# Designing a minibinder for a DUF4123 domain-containing protein from Xanthomonadales

Target sequence: MNRGAVGFLGRWFERQLQAEAGPCFALIDCARHPQLPALLTHAAVRAQSLFDGVEALRLQRYGAWVAPFPAHGELASIWFGNGGQGWREAWGWLFQSPAGIDELRRHFKKFLQVDLPQGGRAYWRFYDPRVICRVLPVMRQEQHEEFLGRLLRRVYCVDPALNTFYTVWPRESGLGQLLGSRPLDVHAQYLPAAA

Starting binder: MISYEVTLDTDGLSDEEKEEAMKEFFRKHFKAIADFIKEEYGYDGEELDELEEIMDDDDVDLDEVEKVFEKLVDIFRNILDLKKKK

Predicted complex (target, then binder):
């Protein structure tokens, strides 16, 4: 990722988080990099796998994790380091929530498996930023109300192939109902080409 | 319901140059989403092929590009709801 894009994302992270939306967290696709399992199990990172028991033993290296993402934390430092490695390699996406990490983990676990149209079950890879960048803006109202709940107040993702930064927030249904307003707002912008 | 805001650096650009930049944004995102729904959901509807042809036309104006993009969004939204057959 070029220095201009990393600089923009760094300034955004430093200045543009919404204080009322709560702390920042990351959802991480551990399959994106062979060193992610070791990083995420490091005690200072405080990440939690979305898998339990036997699944956790087999899927930790290839599955989803949720982690705190504080501004001066070790995960954020590594994510922005090495030319924005976490952004460039699509390690995951960020969100703000007033909920604690245990509640967030329980919430996301509900969506790991979905029923297939032909029958059977599959893992849904919502934690992949390439999936969420393209799905979240087009969700039906009932889908995004269930997935975001009252837990996710702001979602931030980068699609590196499109050089695009997305900010997504759900509207409170009470405020927008009288205006026939949109249930989900999406802001998209290109990342800077060069510093 | 979806609301998109696009932020472009348009300082010094004419109205036609701004329009062309916006068309290019929608074309790029259209292609990425269309490829995604074909690959991830196996969608092979004739309607998508027709939309792709319109988007590939260099002479298409911004209003038409936006309408075609909205039709893609509707296709994708319907795919997302169909997890089971009745």
């Amino acid at each position: 990722m070029n220095r201009g894009a990393v600089g923009f994302l760094g300034r955004w992270f430093e200045r543009q988080l919404q204080a009322e939306a709560g702390p920042c967290f990351a959802l991480i696709d551990c399959a994106r990099h062979p060193q992610l399992p070791a990083l995420l199990t490091h005690a200072a990172v405080r990440a939690q796998s979305l898998f339990d028991g036997v699944e956790a033993l087999r899927l930790q290296r290839y599955g989803a994790w949720v982690a705190p993402f504080p501004a001066h934390g070790e995960l954020a430092s590594i994510w922005f380091g090495n030319g924005g490695q976490g952004w460039r390699e699509a390690w995951g996406w960020l969100f703000q929530s007033p909920a604690g990490i245990d509640e967030l983990r329980r919430h996301f676990k509900k969506f790991l498996q979905v029923d297939l149209p032909q029958g059977g079950r599959a893992y849904w890879r919502f934690y992949d930023p390439r999936v969420i960048c393209r799905v979240l803006p087009v969700m039906r109202q009932e889908q995004h109300e269930e997935f975001l709940g009252r837990l996710l107040r702001r979602v931030y993702c980068v699609d590196p192939a499109l050089n695009t930064f997305y900010t997504v927030w759900p509207r409170e249904s009470g405020l927008g109902q009288l205006l026939g307003s949109r249930p989900l707002d999406v802001h998209a912008q290109y990342l800077p080409a060069a510093a | 319901m979806i609301s998109y805001e696009v932020t472009l650096d348009t300082d010094g650009l004419s109205d036609e140059e701004k329009e062309e930049a916006m068309k290019e944004f929608f074309r790029k995102h259209f292609k990425a989403i269309a490829d995604f729904i074909k690959e991830e959901y196996g969608y092979d509807g004739e309607e998508l092929d027709e939309l792709e042809e319109i988007m590939d036309d260099d002479d298409v104006d911004l209003d038409e590009v936006e309408k075609v993009f909205e039709k893609l969004v509707d296709i994708f939204r319907n795919i997302l709801d169909l997890k089971k057959k009745k």

Every structure and outcome here is a computed prediction, with no laboratory measurement behind it.

## 1. A32Y and K85I

Q: Binder Ala32, in helix 1, rests against target Leu162, while loop residue Lys85 has no steady contact. How do A32Y and K85I affect predicted binding relative to the reference (the best design so far, here the starting binder)?

A: Predicted binding strength falls sharply, and the reference stays. The variant cannot be placed reliably on the target. Tyrosine may crowd a site suited to alanine, but either mutation could be responsible.

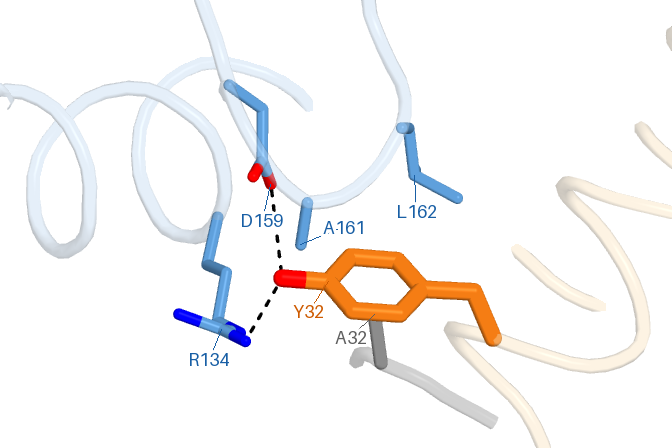
A32Y near target Arg134 and Leu162, with the old side chain gray, the new one orange and target residues blue. Each close-up shows one of several predicted models, with close polar atoms joined by dashes; a bond that most other predictions lack is treated as absent in the text.

## 2. H29I

Q: Binder His29, in helix 1, touches target Leu162 and hydrogen-bonds to Thr164 and Tyr166. Would you expect H29I to help engagement?

A: No, it should hinder engagement, and it is dropped. No reliable binding arrangement emerges. Isoleucine's side chain cannot form hydrogen bonds, so losing this polar anchor is the likely cost.

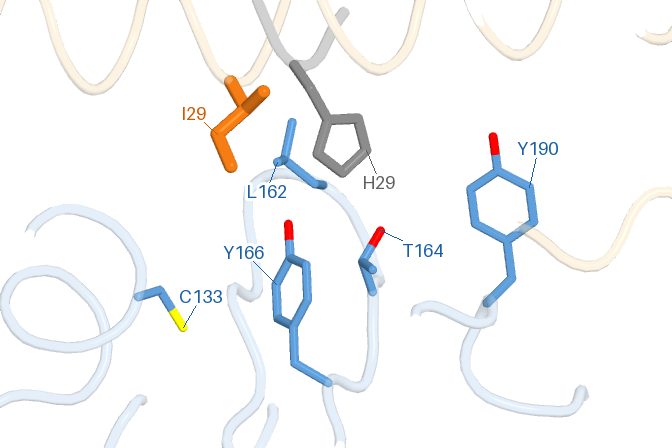
H29I with target Leu162, Thr164 and Tyr166.

## 3. S3N and D9M

Q: Two loop residues flank the binder's strand: Ser3 pairs with the backbone of target Val186, and Asp9 has no lasting contact. Do S3N and D9M make the binder less sticky in the model?

A: No, it is predicted to be stickier and becomes the reference. Asn3 adds hydrogen bonds to target Asp185 and the Leu184 backbone. Met9 lies against target Leu9, Gln189, Tyr190 and Leu191, and pairs with the Tyr190 backbone. Longer strand pairing and added nonpolar contact plausibly help, though neither mutation is tested alone.

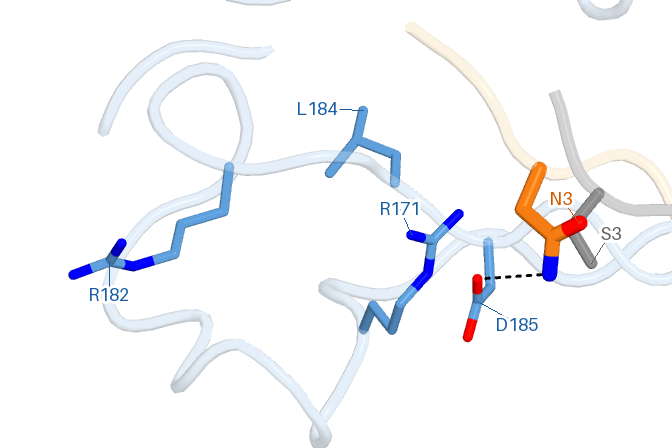
S3N with target Leu184 and Asp185.

## 4. K85I

Q: Binder Lys85, near the chain's end, has no steady target partner. Does K85I alone compromise predicted binding?

A: Yes, severely, so lysine stays. Ile85 reaches target Trp124, but binder residue 7 loses its backbone bond to Tyr190, and Met9 leaves Gln189. The new hydrophobic contact may come at the strand's expense. This also cautions against blaming A32Y for the first variant's result.

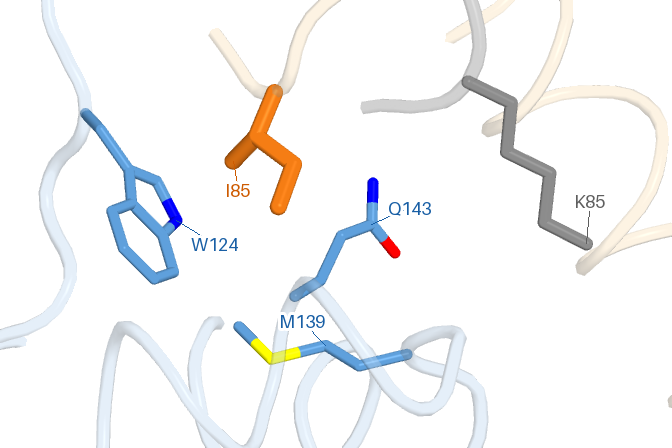
K85I with target Trp124, Met139 and Gln143, the old binder overlaid on the new pose.

## 5. L13Y and N78V

Q: Binder loop residue Leu13 grazes target Pro192, and Asn78 in helix 3 grazes Arg140. What do L13Y and N78V do to predicted binding strength?

A: It decreases, and both are discarded. Tyr13 only skims target Pro192, Ala193 and Ala195, and Val78 stays marginal at Arg140. Binder Asn3 shifts toward Pro137, losing its bonds to Leu184 and Asp185. That may matter, but the cause cannot be assigned to either mutation.

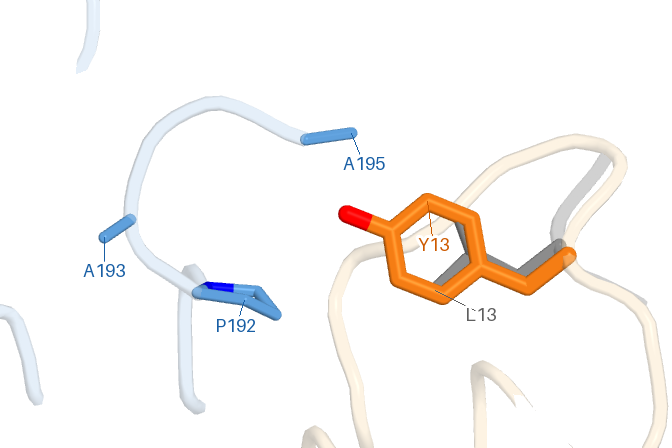
L13Y with target Pro192, Ala193 and Ala195.

## 6. I2Y and E24Y

Q: Binder loop residue Ile2 contacts target Met139, His144 and Val186. Glu24, in helix 1, hydrogen-bonds to target Tyr190 and the Ala193 backbone. Should I2Y and E24Y help engagement?

A: No, they should hinder it greatly, and neither is kept. Tyr2 sits against target Pro137 instead, Tyr24 loses both hydrogen bonds, and backbone pairing frays at binder Asn3 and Met9. One or both rings may fit poorly.

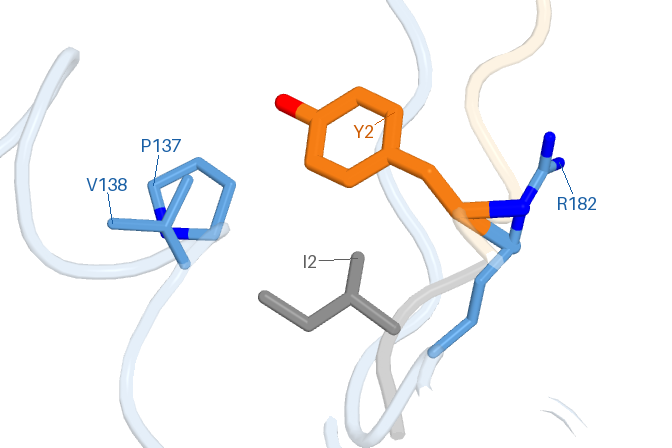
I2Y with target Pro137, Val138 and Arg182, the old binder overlaid on the new pose.

## 7. R77S

Q: Binder Arg77, in helix 3, hydrogen-bonds to the backbone of target Pro137 and Val138. Is the binder predicted to be less sticky with R77S?

A: Yes, much less sticky, so arginine stays. Ser77 bonds to target Arg140 instead, the binder shifts, and its strand loses backbone bonds to Tyr190. Serine is probably too short to reach the carbonyls through which arginine holds the helix in position.

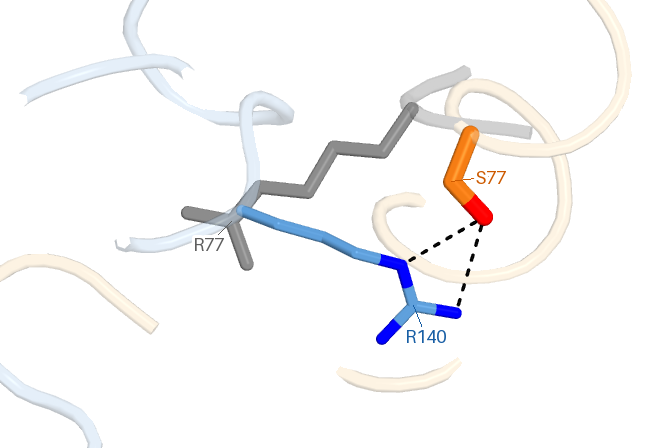
R77S with target Arg140, the old binder overlaid on the new pose.

## 8. E5K and T7E

Q: Binder strand residues Glu5 and Thr7 pair with the target backbone at Val186, Ala188 and Tyr190. Both touch His187, and Thr7 hydrogen-bonds to it. Do E5K and T7E compromise predicted binding?

A: No, this is an improvement and the new reference. Those contacts all persist, and Glu7 also reaches target Gln189, although a few contacts elsewhere lapse. Glutamate's extra length may help, as may the rearranged charges; the two contributions cannot be separated.

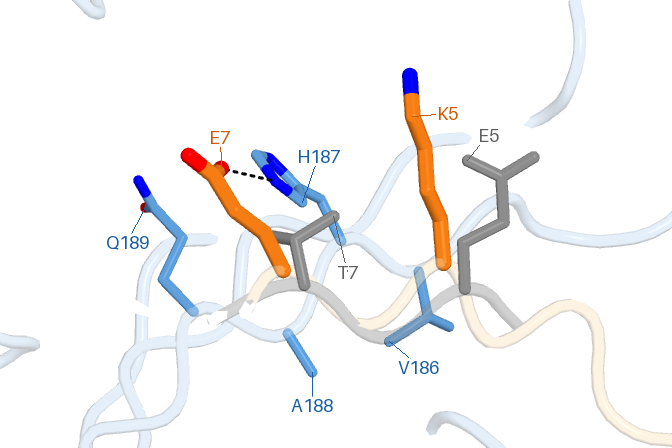
T7E and E5K with target Val186, His187, Ala188 and Gln189.

## 9. V6T

Q: Binder Val6, mid-strand, only brushes target Ala188 and Tyr190. What impact does V6T have on predicted binding strength?

A: It drops steeply, with no dependable placement on the target, and valine stays. Such light contacts do not explain this. Threonine has a similar shape but carries a hydroxyl, which may disturb nonpolar packing that supports the binder's strand.

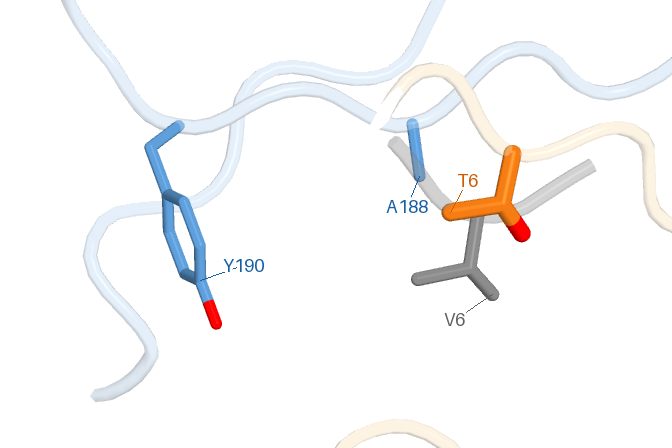
V6T with target Ala188 and Tyr190.

## 10. I33N

Q: Binder Ile33, in helix 1, leans on target Arg134. Would you expect I33N to help engagement?

A: Yes, it should help, and the variant becomes the reference. Asn33 hardly touches Arg134, so added contact is not the explanation. A polar side chain may simply be a better neighbor for the charged arginine.

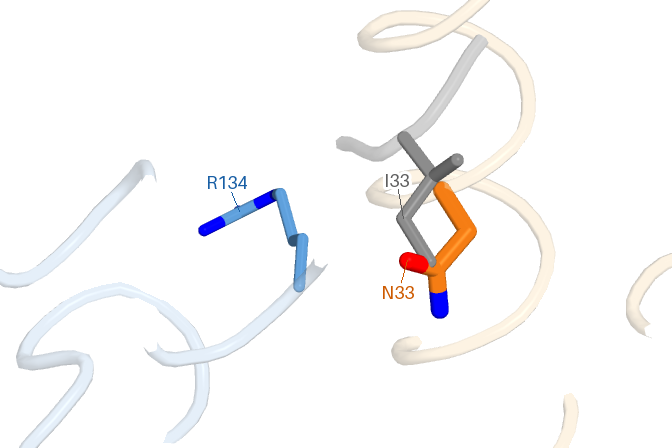
I33N with target Arg134.

## 11. L80F

Q: Binder Leu80, in helix 3, lightly touches target Val135, Val138 and Gln143. Does L80F reduce predicted stickiness?

A: No, it is about equally sticky, and the reference stands. Phe80 settles against target Trp124, Val135, Met139 and Gln143, while binder Glu24 loses its bond to Ala193. There seems to be room for a ring, but filling it brings no clear gain.

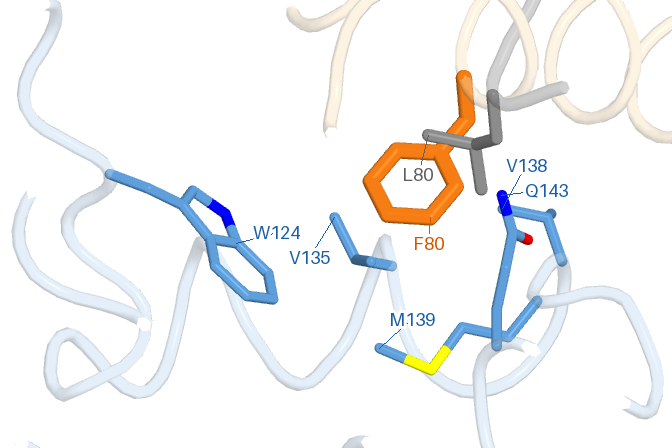
L80F with target Trp124, Val135, Met139 and Gln143.

## 12. L8V and A21S

Q: Binder strand residue Leu8 skims target Tyr190 and Pro192, and Ala21 in helix 1 rests on Pro192. Do L8V and A21S compromise predicted binding?

A: Yes, and neither is kept. Both new residues contact Pro192, but binder Glu24 loses its Ala193 bond and His29 loses packing against Tyr166. A smaller residue at 8 or a more polar one at 21 may unsettle helix 1.

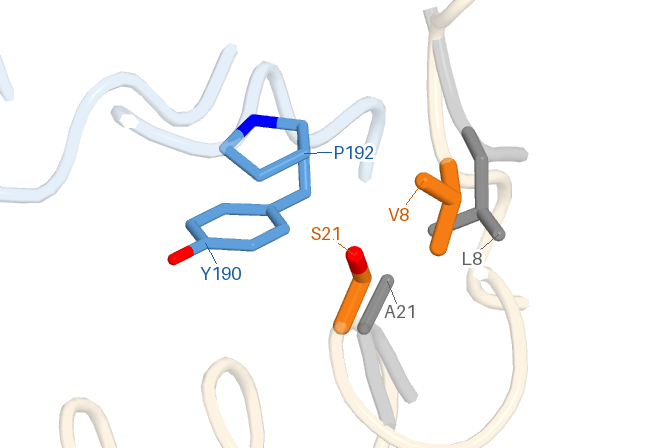
A21S and L8V with target Tyr190 and Pro192.

## 13. D15E and F76L

Q: Binder Asp15, in helix 1, has no regular target contact, while Phe76 in helix 3 covers target Arg134, Val135 and Val138. How do D15E and F76L change predicted binding strength?

A: It is essentially unaffected, so the reference is retained. Glu15 also stays clear, and Leu76 keeps only Val138. New contacts from binder residues 80 to 82 with target Gln143, Pro117 and Val114 may offset the reduced coverage.

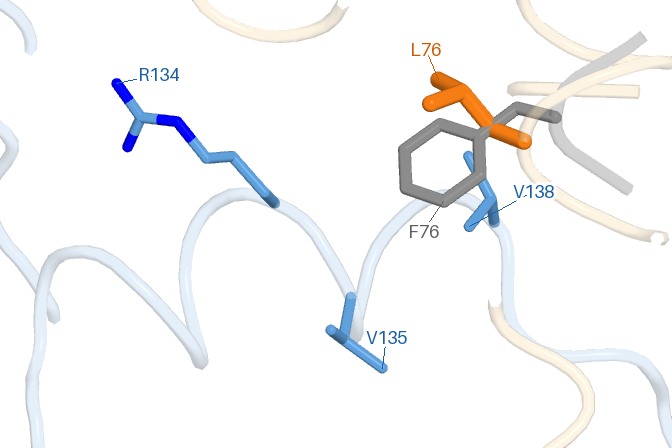
F76L with target Arg134, Val135 and Val138.

## 14. E24F

Q: Binder Glu24 lies against target Tyr190, hydrogen-bonding to it and to the Ala193 backbone. Should E24F help engagement?

A: No, it should hinder engagement, so glutamate stays. Phe24 makes neither bond and only grazes Tyr190, and new contacts at the binder's N-terminus do not compensate. Hydrogen bonding appears more useful here than an aromatic ring.

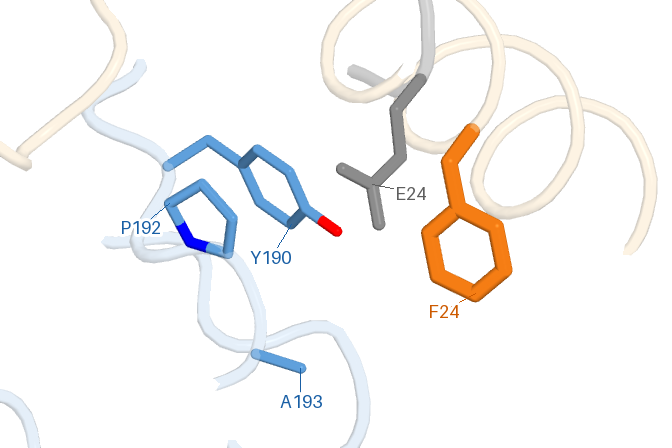
E24F with target Tyr190, Pro192 and Ala193.

## 15. Y4S and E24W

Q: Binder strand residue Tyr4 lies against target Pro137 and Val186, and Glu24 bonds to Tyr190 and Ala193. Do Y4S and E24W lower predicted stickiness?

A: Yes, greatly, and both are discarded. The variant finds no convincing position on the target. Serine removes a broad packing surface, and tryptophan cannot replace glutamate as a hydrogen-bond acceptor, so either could contribute.

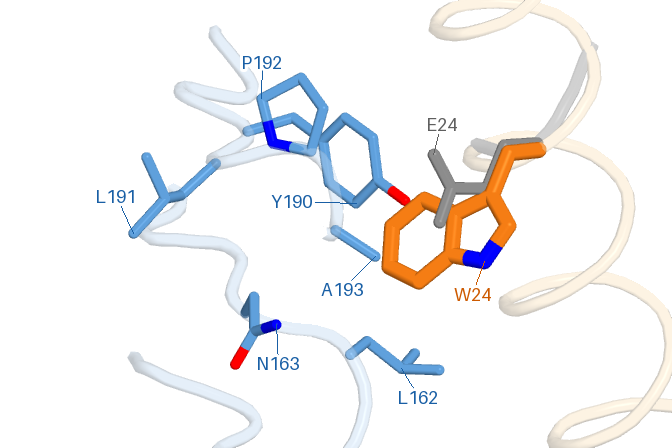
E24W with target Tyr190, Pro192 and Ala193, the variant overlaid on the earlier design's pose.

## What this target wants from a binder

The best design is variant 10, carrying S3N, E5K, T7E, D9M and I33N. Its interface is confidently modelled, and it is predicted to bind far better than the starting binder.

Final sequence: MINYKVELMTDGLSDEEKEEAMKEFFRKHFKANADFIKEEYGYDGEELDELEEIMDDDDVDLDEVEKVFEKLVDIFRNILDLKKKK

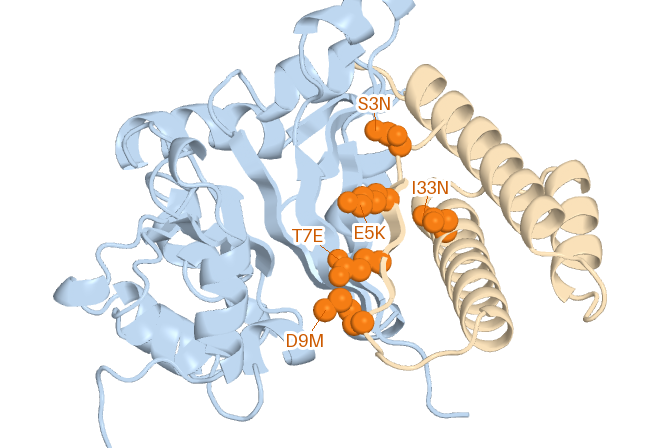
The final complex, with the target pale blue, the binder pale orange and side chains that differ from the start as orange spheres.

The predictions favor a binder strand paired with the target backbone from Val186 to Tyr190. Along it, they favor polar residues at binder positions 3 and 7, facing target Asp185 and His187, and larger packing side chains at 4 and 9, although these positions were only changed in pairs. Position 6 prefers valine to threonine.

In the binder's helices, they favor hydrogen-bonding side chains: His29 toward target Tyr166, Glu24 toward Tyr190 and Ala193, and the long Arg77 toward the Val138 backbone. Position 33 prefers asparagine to isoleucine. Binder Phe36, Val73 and Phe76 cover the target's helical patch from Val131 to Val138, and Asp81 forms a salt bridge with Arg140. Positions 76 and 80 tolerate the hydrophobic swaps tried.

The predictions argue against aromatics at 24, which appear only in weaker variants, and against isoleucine at 29 or 85 and serine at 77. Extra hydrophobic contact alone is no guarantee of better predicted binding, especially when strand pairing or an anchoring hydrogen bond is lost.